# A helical minibinder against Alistipes riboflavin kinase

The binder covers a surface of Alistipes riboflavin kinase where two helical stretches, nearby loops and several strands present hydrophobic side chains among charged ones. All structures and all shifts in binding described here come from computation, and none has been checked by experiment.

Target sequence: MECIITGTVIHGKKLGRSLGFPTANLLIDPSLEIANGVYAGRVALTGKPYGALVNIGYNPTVPTGGKRLLEAHLLDFSGDLYGRTISVELVAFLRPEQKFASLDELRERIEQDKTEIIKILETC

Starting binder, the first lead: SEEEMKEFERYARRFEQYFKAGDYKSLAELAIEFAERAKNYSDPDVKKLAREELEIINYLFFF

The two are predicted to dock like this:
Amino acid sequence: MECIITGTVIHGKKLGRSLGFPTANLLIDPSLEIANGVYAGRVALTGKPYGALVNIGYNPTVPTGGKRLLEAHLLDFSGDLYGRTISVELVAFLRPEQKFASLDELRERIEQDKTEIIKILETC
Amino acid sequence: SEEEMKEFERYARRFEQYFKAGDYKSLAELAIEFAERAKNYSDPDVKKLAREELEIINYLFFF
């Protein structure tokens, strides 16, 4: 798929910064024809590409009143992108959002997602 | 060390207990406490596991 979303990174959940995992959060147009769910993405920072685990959905923990958010977790990246303008390329849809019965189940799925993202980006 | 590994495992069990109870407030509070503790682990294997645990908890609150 060919979809690039550009925006200025806003504050995500305070918890992520407290845990040492700040994520990039972008407001997106709720009318945009993109399915909610988890995507393989790519973000270029200063000419260096990063793979990203991207979620599109309605996150009630951001004070947007239920507006659509793109939330990107950059792989092998450390740093805080708050206030920067970035472009996020949605490369492939991976799965809808899902609930998990245990933290082990969530862990297994996240590792699978990361493996799929790496494979997809190597072939693109 | 074995002592740090047992401590990490106690934290991991508490995270799972709160998650299964649906007590996401306590889970988040415990995660913040654990993040501060994890800065001081000396065993590289425990440091790696702690980072991975915090990452998974972070994903829980973003999906």

## Contacts around target Phe21 and Leu15

The first design is N58F, in binder helix 3, where Asn58 rests against target Phe21. Predicted binding is essentially unchanged, and the starting binder remains the current lead. Phe58 also reaches target Thr23 and His73, but binder Tyr59 and Phe61 each lose a hydrogen bond, which may cancel the added packing.

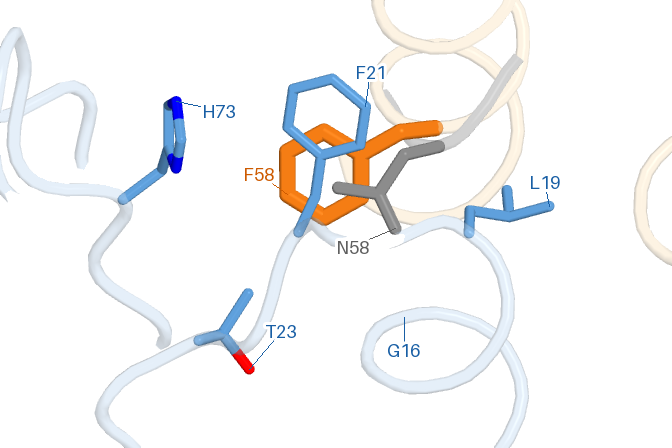
N58F beside target Phe21, Thr23 and His73, with the old side chain gray, the new one orange and target residues blue. Dashes in these pictures mark polar contacts in a single prediction; some don't hold up in repeat predictions, and the text doesn't count them.

A28M lengthens a helix 2 residue that touches target Leu15. It makes no appreciable difference to predicted binding and is dropped. Met28 still meets only Leu15, so the extra length apparently finds little to do.

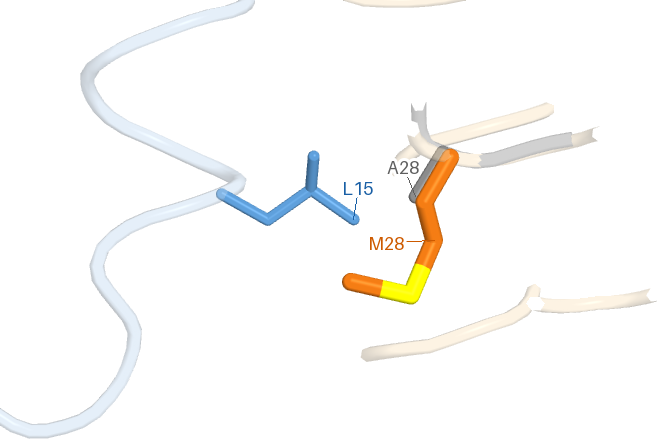
A28M beside target Leu15.

K20F+F61L replaces Lys20 in helix 1, which grazes target Ala101 and Ser102, and Phe61 in helix 3, which lies against target Leu15 and hydrogen-bonds through its backbone to Lys13. The design is a far poorer predicted binder and is discarded. It cannot be placed reliably on the target, so no contacts explain the loss.

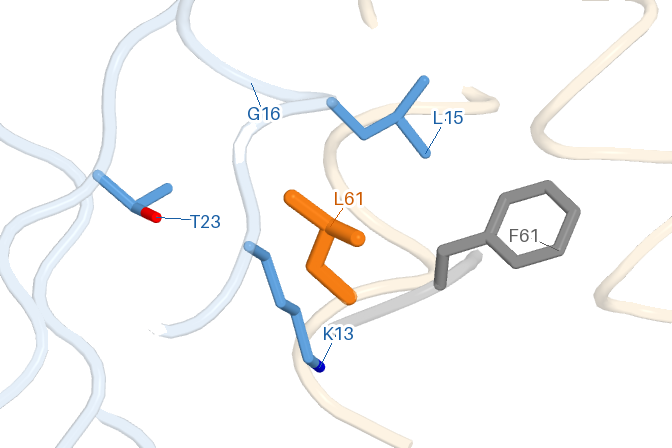
F61L near target Lys13, Leu15, Gly16 and Thr23.

## Helix 3 against the target's strands and C-terminal helix

F62M+F63Q changes the binder's tip, where Phe62 touches target Glu71 and Phe63 sits among target Val38, Leu53, Asn55 and Ile110. The pair is predicted to strengthen binding and becomes the current lead. Met62 spans target Thr23, Glu71 and His73, while Gln63 hydrogen-bonds to target Arg95. A flexible chain and a polar end may fit better than two rings, though their separate effects are unknown.

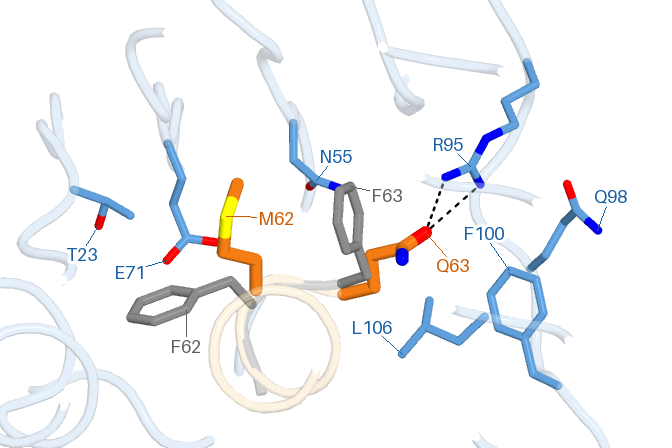
F62M+F63Q with target Thr23, Asn55, Glu71 and Arg95.

R51Y+Y59G alters two helix 3 contacts: Arg51 on target Phe21, and Tyr59 on target Leu53 and Ile110. Predicted binding weakens sharply, so the lead stands. Tyr51 and Gly59 only brush Phe21 and Ile110, respectively. Lost packing is a likely cause, and glycine may also loosen the helix.

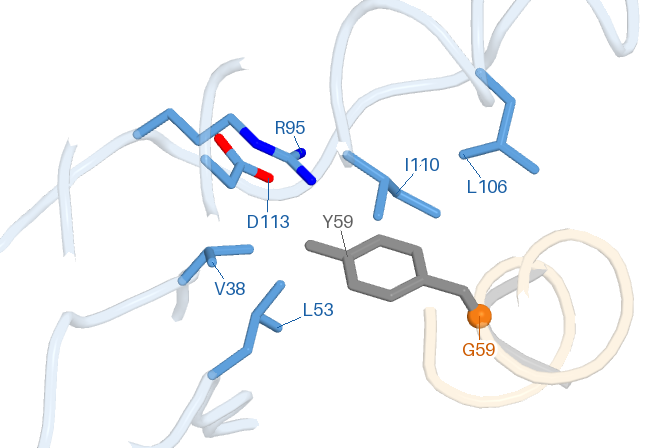
Y59G facing target Val38, Leu53, Leu106 and Ile110.

Next comes Y24R+K47R+E53R+I56T. Binder Tyr24 and Lys47 have no lasting target contact, Glu53 forms a salt bridge with target Arg107, and Ile56 lies against target Leu106, Arg107 and Ile110. This is a better predicted binder, and all four replacements carry forward. Arg53 now pairs with target Asp104, and Thr56 keeps the isoleucine's neighbors. The new charge pairing may help, but no replacement is tested alone.

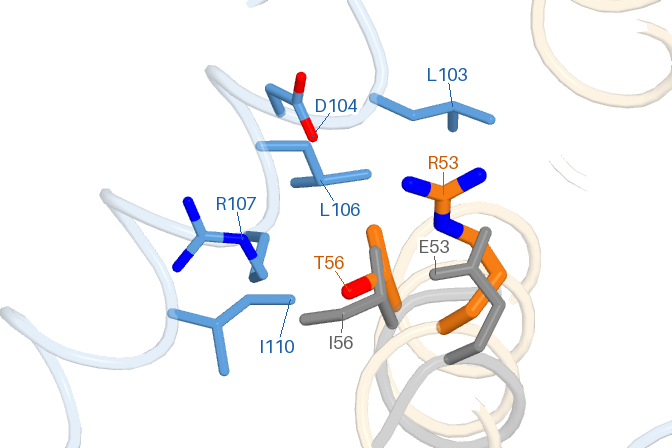
E53R+I56T along target Asp104, Leu106, Arg107 and Ile110.

## The flanks at target Leu15, Phe21 and Phe100

I32L reshapes a helix 2 side chain that touches target Leu15. Predicted binding holds level, and the lead keeps Ile32. Leu32 makes the same contact, suggesting that either branching pattern fits.

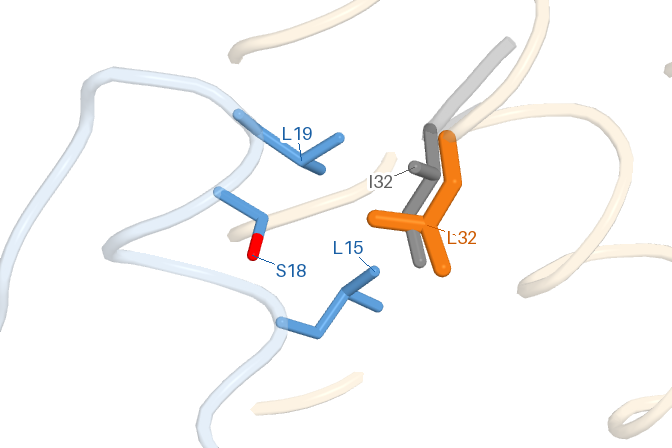
I32L near target Leu15, Ser18 and Leu19.

F19I replaces a helix 1 ring that lies across target Phe100, Ala101, Ser102 and Leu103. It is predicted to weaken binding and is set aside. Ile19 no longer reaches Phe100, and binder Arg53 loses its salt bridge. The shorter side chain probably covers this loop less well.

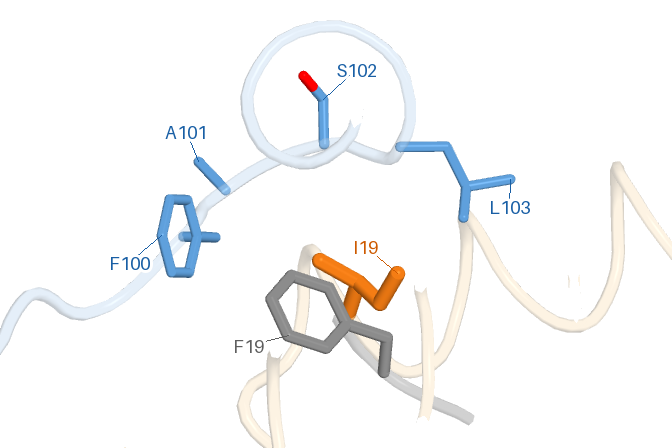
F19I against target Phe100, Ala101, Ser102 and Leu103.

E55M+F61H returns to helix 3. Glu55 touches target Phe21 and pairs with Lys114, close to the like charge of Glu111; Phe61 touches target Lys13 and Leu15, with a backbone hydrogen bond to Asn59. The result is a poorer predicted binder, leaving the lead in place. Met55 keeps only Phe21, while His61 keeps Leu15 and shifts its backbone bond to Lys13. Either the lost salt bridge or a more polar ring against leucine could be responsible.

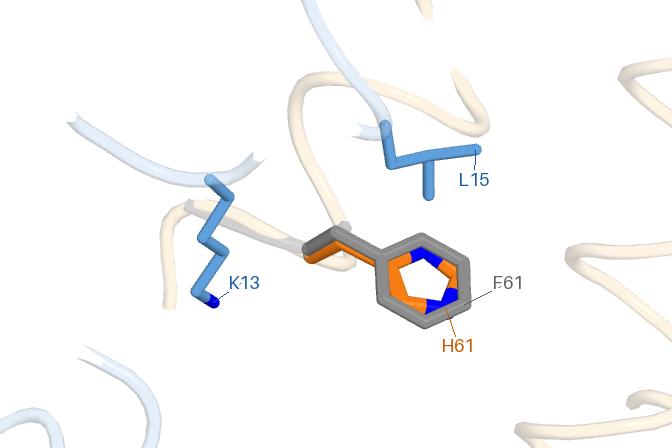
F61H beside target Lys13 and Leu15.

A28W+E55Y puts rings in place of Ala28, on target Leu15, and Glu55, the partner of target Lys114. Predicted binding weakens, and neither is kept. Trp28 spreads over target Lys13, Lys14 and Leu15, and Tyr55 packs more widely and hydrogen-bonds to target His73. However, the salt bridge disappears and binder Ala31 and Ile57 leave target Leu19, so the added bulk may disturb the fit.

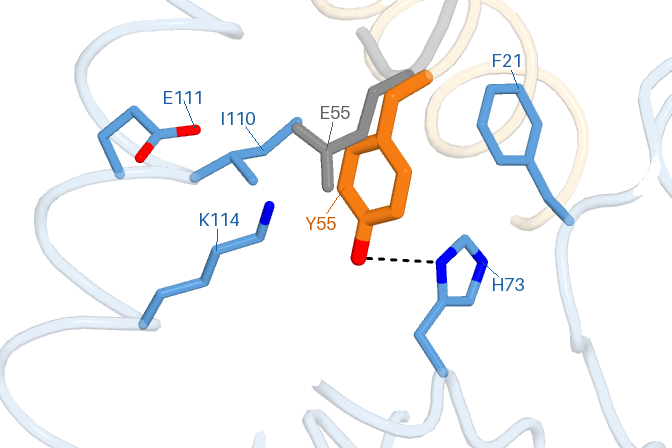
E55Y among target Phe21, His73, Ile110, Glu111 and Lys114.

## The surface around target Ile110

Y59V+M62V shortens Tyr59, on target Leu53 and Ile110, and Met62, on target Thr23, Glu71 and His73. Predicted binding is about that of the current lead, which stays. Val59 retains only Ile110 and Val62 only Glu71, while binder Glu55 gains a hydrogen bond to His73 that may compensate.

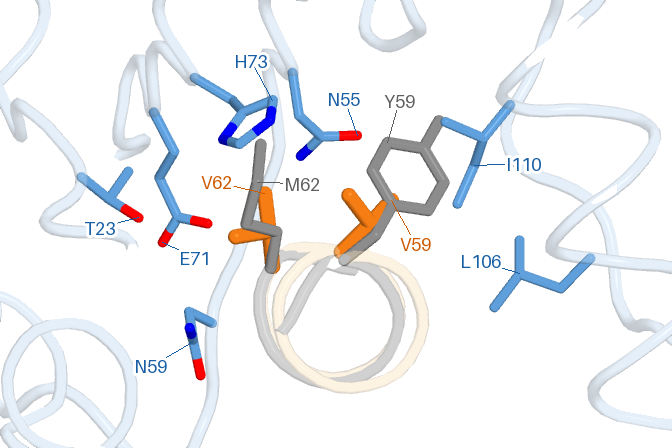
Y59V+M62V with target Thr23, Glu71, His73 and Ile110.

F15L+T56V replaces Phe15 in helix 1, which skims target Leu103, and Thr56, on target Leu106, Arg107 and Ile110. The pair is neutral for predicted binding and is not adopted. Both new residues keep the old contacts, suggesting that the threonine hydroxyl is dispensable.

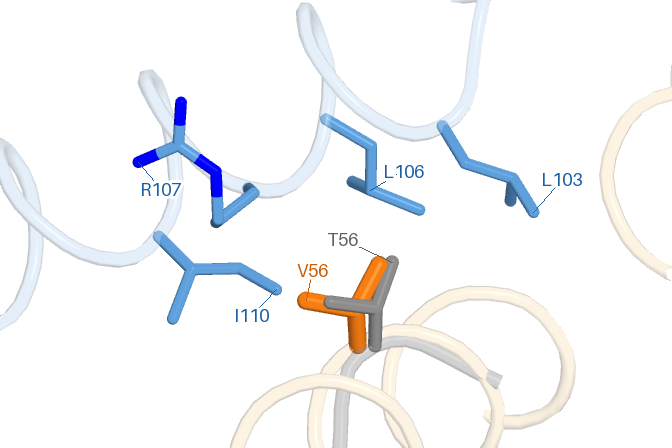
T56V against target Leu103, Leu106, Arg107 and Ile110.

Y59V alone removes the ring that meets target Leu53 and Ile110. It is predicted to strengthen binding and enters the current lead. Val59 touches Ile110, and binder Glu55 both packs against and hydrogen-bonds to target His73. A compact side chain may let the helix settle while preserving packing that glycine cannot supply. By comparison, M62V appears to have cancelled this gain earlier.

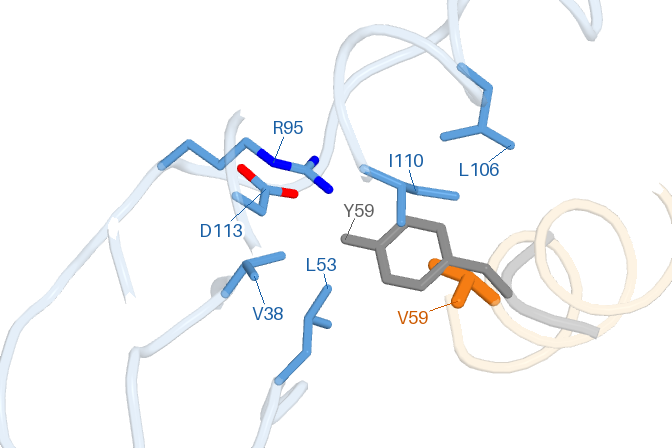
Y59V facing target Val38, Leu53, Leu106 and Ile110.

## The target's Phe100 loop and His73 strand

F19S+A28K changes Phe19, on the target's Phe100 loop, and Ala28, on target Leu15. This design is a poorer predicted binder and is dropped. Ser19 touches only target Leu103, while Lys28 still meets Leu15. Reduced loop coverage would agree with F19I, although the lysine may contribute.

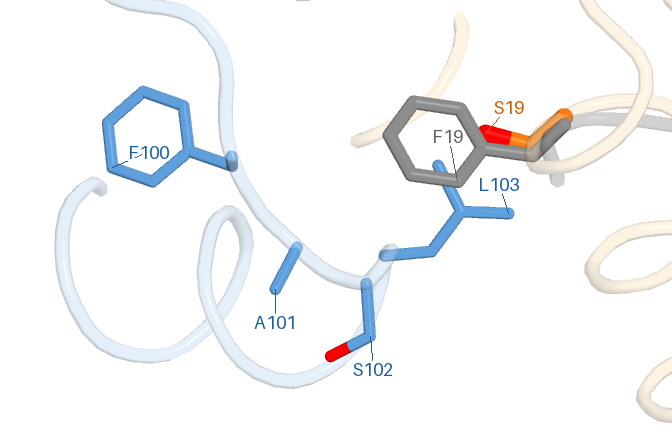
F19S against target Phe100, Ala101, Ser102 and Leu103.

A35S+M62H replaces Ala35 in helix 2, on target Leu19, and Met62, which touches target Glu71 and His73 and bonds through its backbone to Asn55. Binding is predicted to weaken, so the lead is unchanged. Ser35 stays on Leu19; His62 gains a hydrogen bond to target Thr23 but loses Asn55 and His73. Added polarity may suit one or both sites poorly.

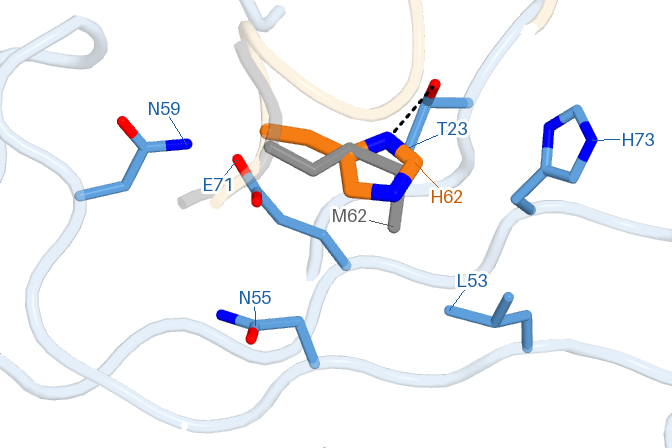
M62H among target Thr23, Asn55, Glu71 and His73.

F19W+I32W+V59W+M62N alters the residues on the target's Phe100 loop, Leu15, Ile110 and His73 strand, respectively. Predicted binding is much weaker, and the design is discarded. No dependable bound arrangement emerges. Three tryptophans might crowd the interface, but there are no contacts to confirm this.

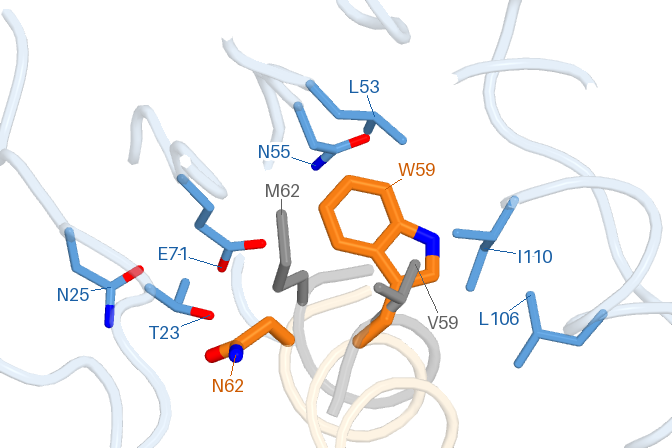
V59W+M62N near target Leu53, Asn55, Glu71 and Ile110.

K20Q+N58L replaces Lys20, which has no stable target contact, and Asn58, which touches target Phe21 and hydrogen-bonds to Thr23. The design is a better predicted binder and becomes the current lead. Gln20 hydrogen-bonds to the backbone of target Ala101, Leu58 covers target Phe21, Thr23 and His73, and binder Gln63 regains its bond to target Arg95. Phe58 reaches the same three residues without benefit, so the gain may reflect leucine's smaller size, the Gln20 bond or both.

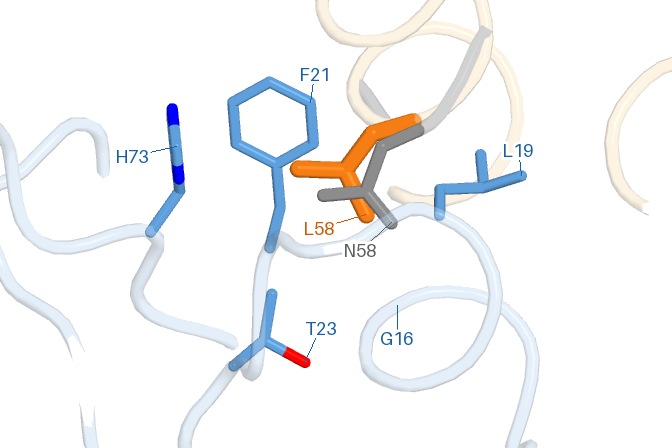
N58L beside target Phe21, Thr23 and His73.

## The whole interface

This last lead is the best design overall and a far better predicted binder than the start, with a confidently modelled interface. It carries K20Q+Y24R+K47R+E53R+I56T+N58L+Y59V+F62M+F63Q.

Final sequence: SEEEMKEFERYARRFEQYFQAGDRKSLAELAIEFAERAKNYSDPDVRKLARERLETILVLFMQ

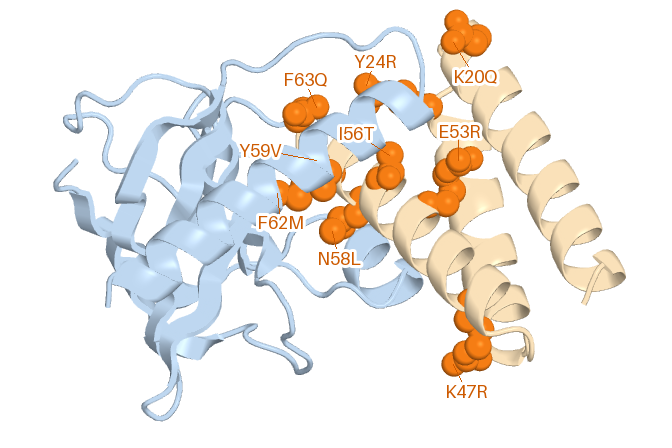
The final complex, with the target pale blue, the binder pale orange and side chains that differ from the start as orange spheres.

The predictions favor modestly sized side chains along binder helix 3: threonine or valine at 56 and valine at 59 against target Ile110, leucine at 58 against target Phe21, and flexible methionine at 62 across the strands. On the flanks, they favor phenylalanine at binder position 19 over the target's Phe100 loop, and nonpolar residues at 28, 32, 35 and 61 against target Leu15 and Leu19.

The favored polar contacts join binder Gln20, Arg53, Glu55 and Gln63 to target Ala101, Asp104, Lys114 and Arg95, respectively, though none is tested in isolation. The predictions argue against shrinking binder Phe19. Less certainly, because these replacements come in combinations, they also disfavor glycine at 59, giving up Glu55, Phe61 or Met62, and loading the interface with tryptophan.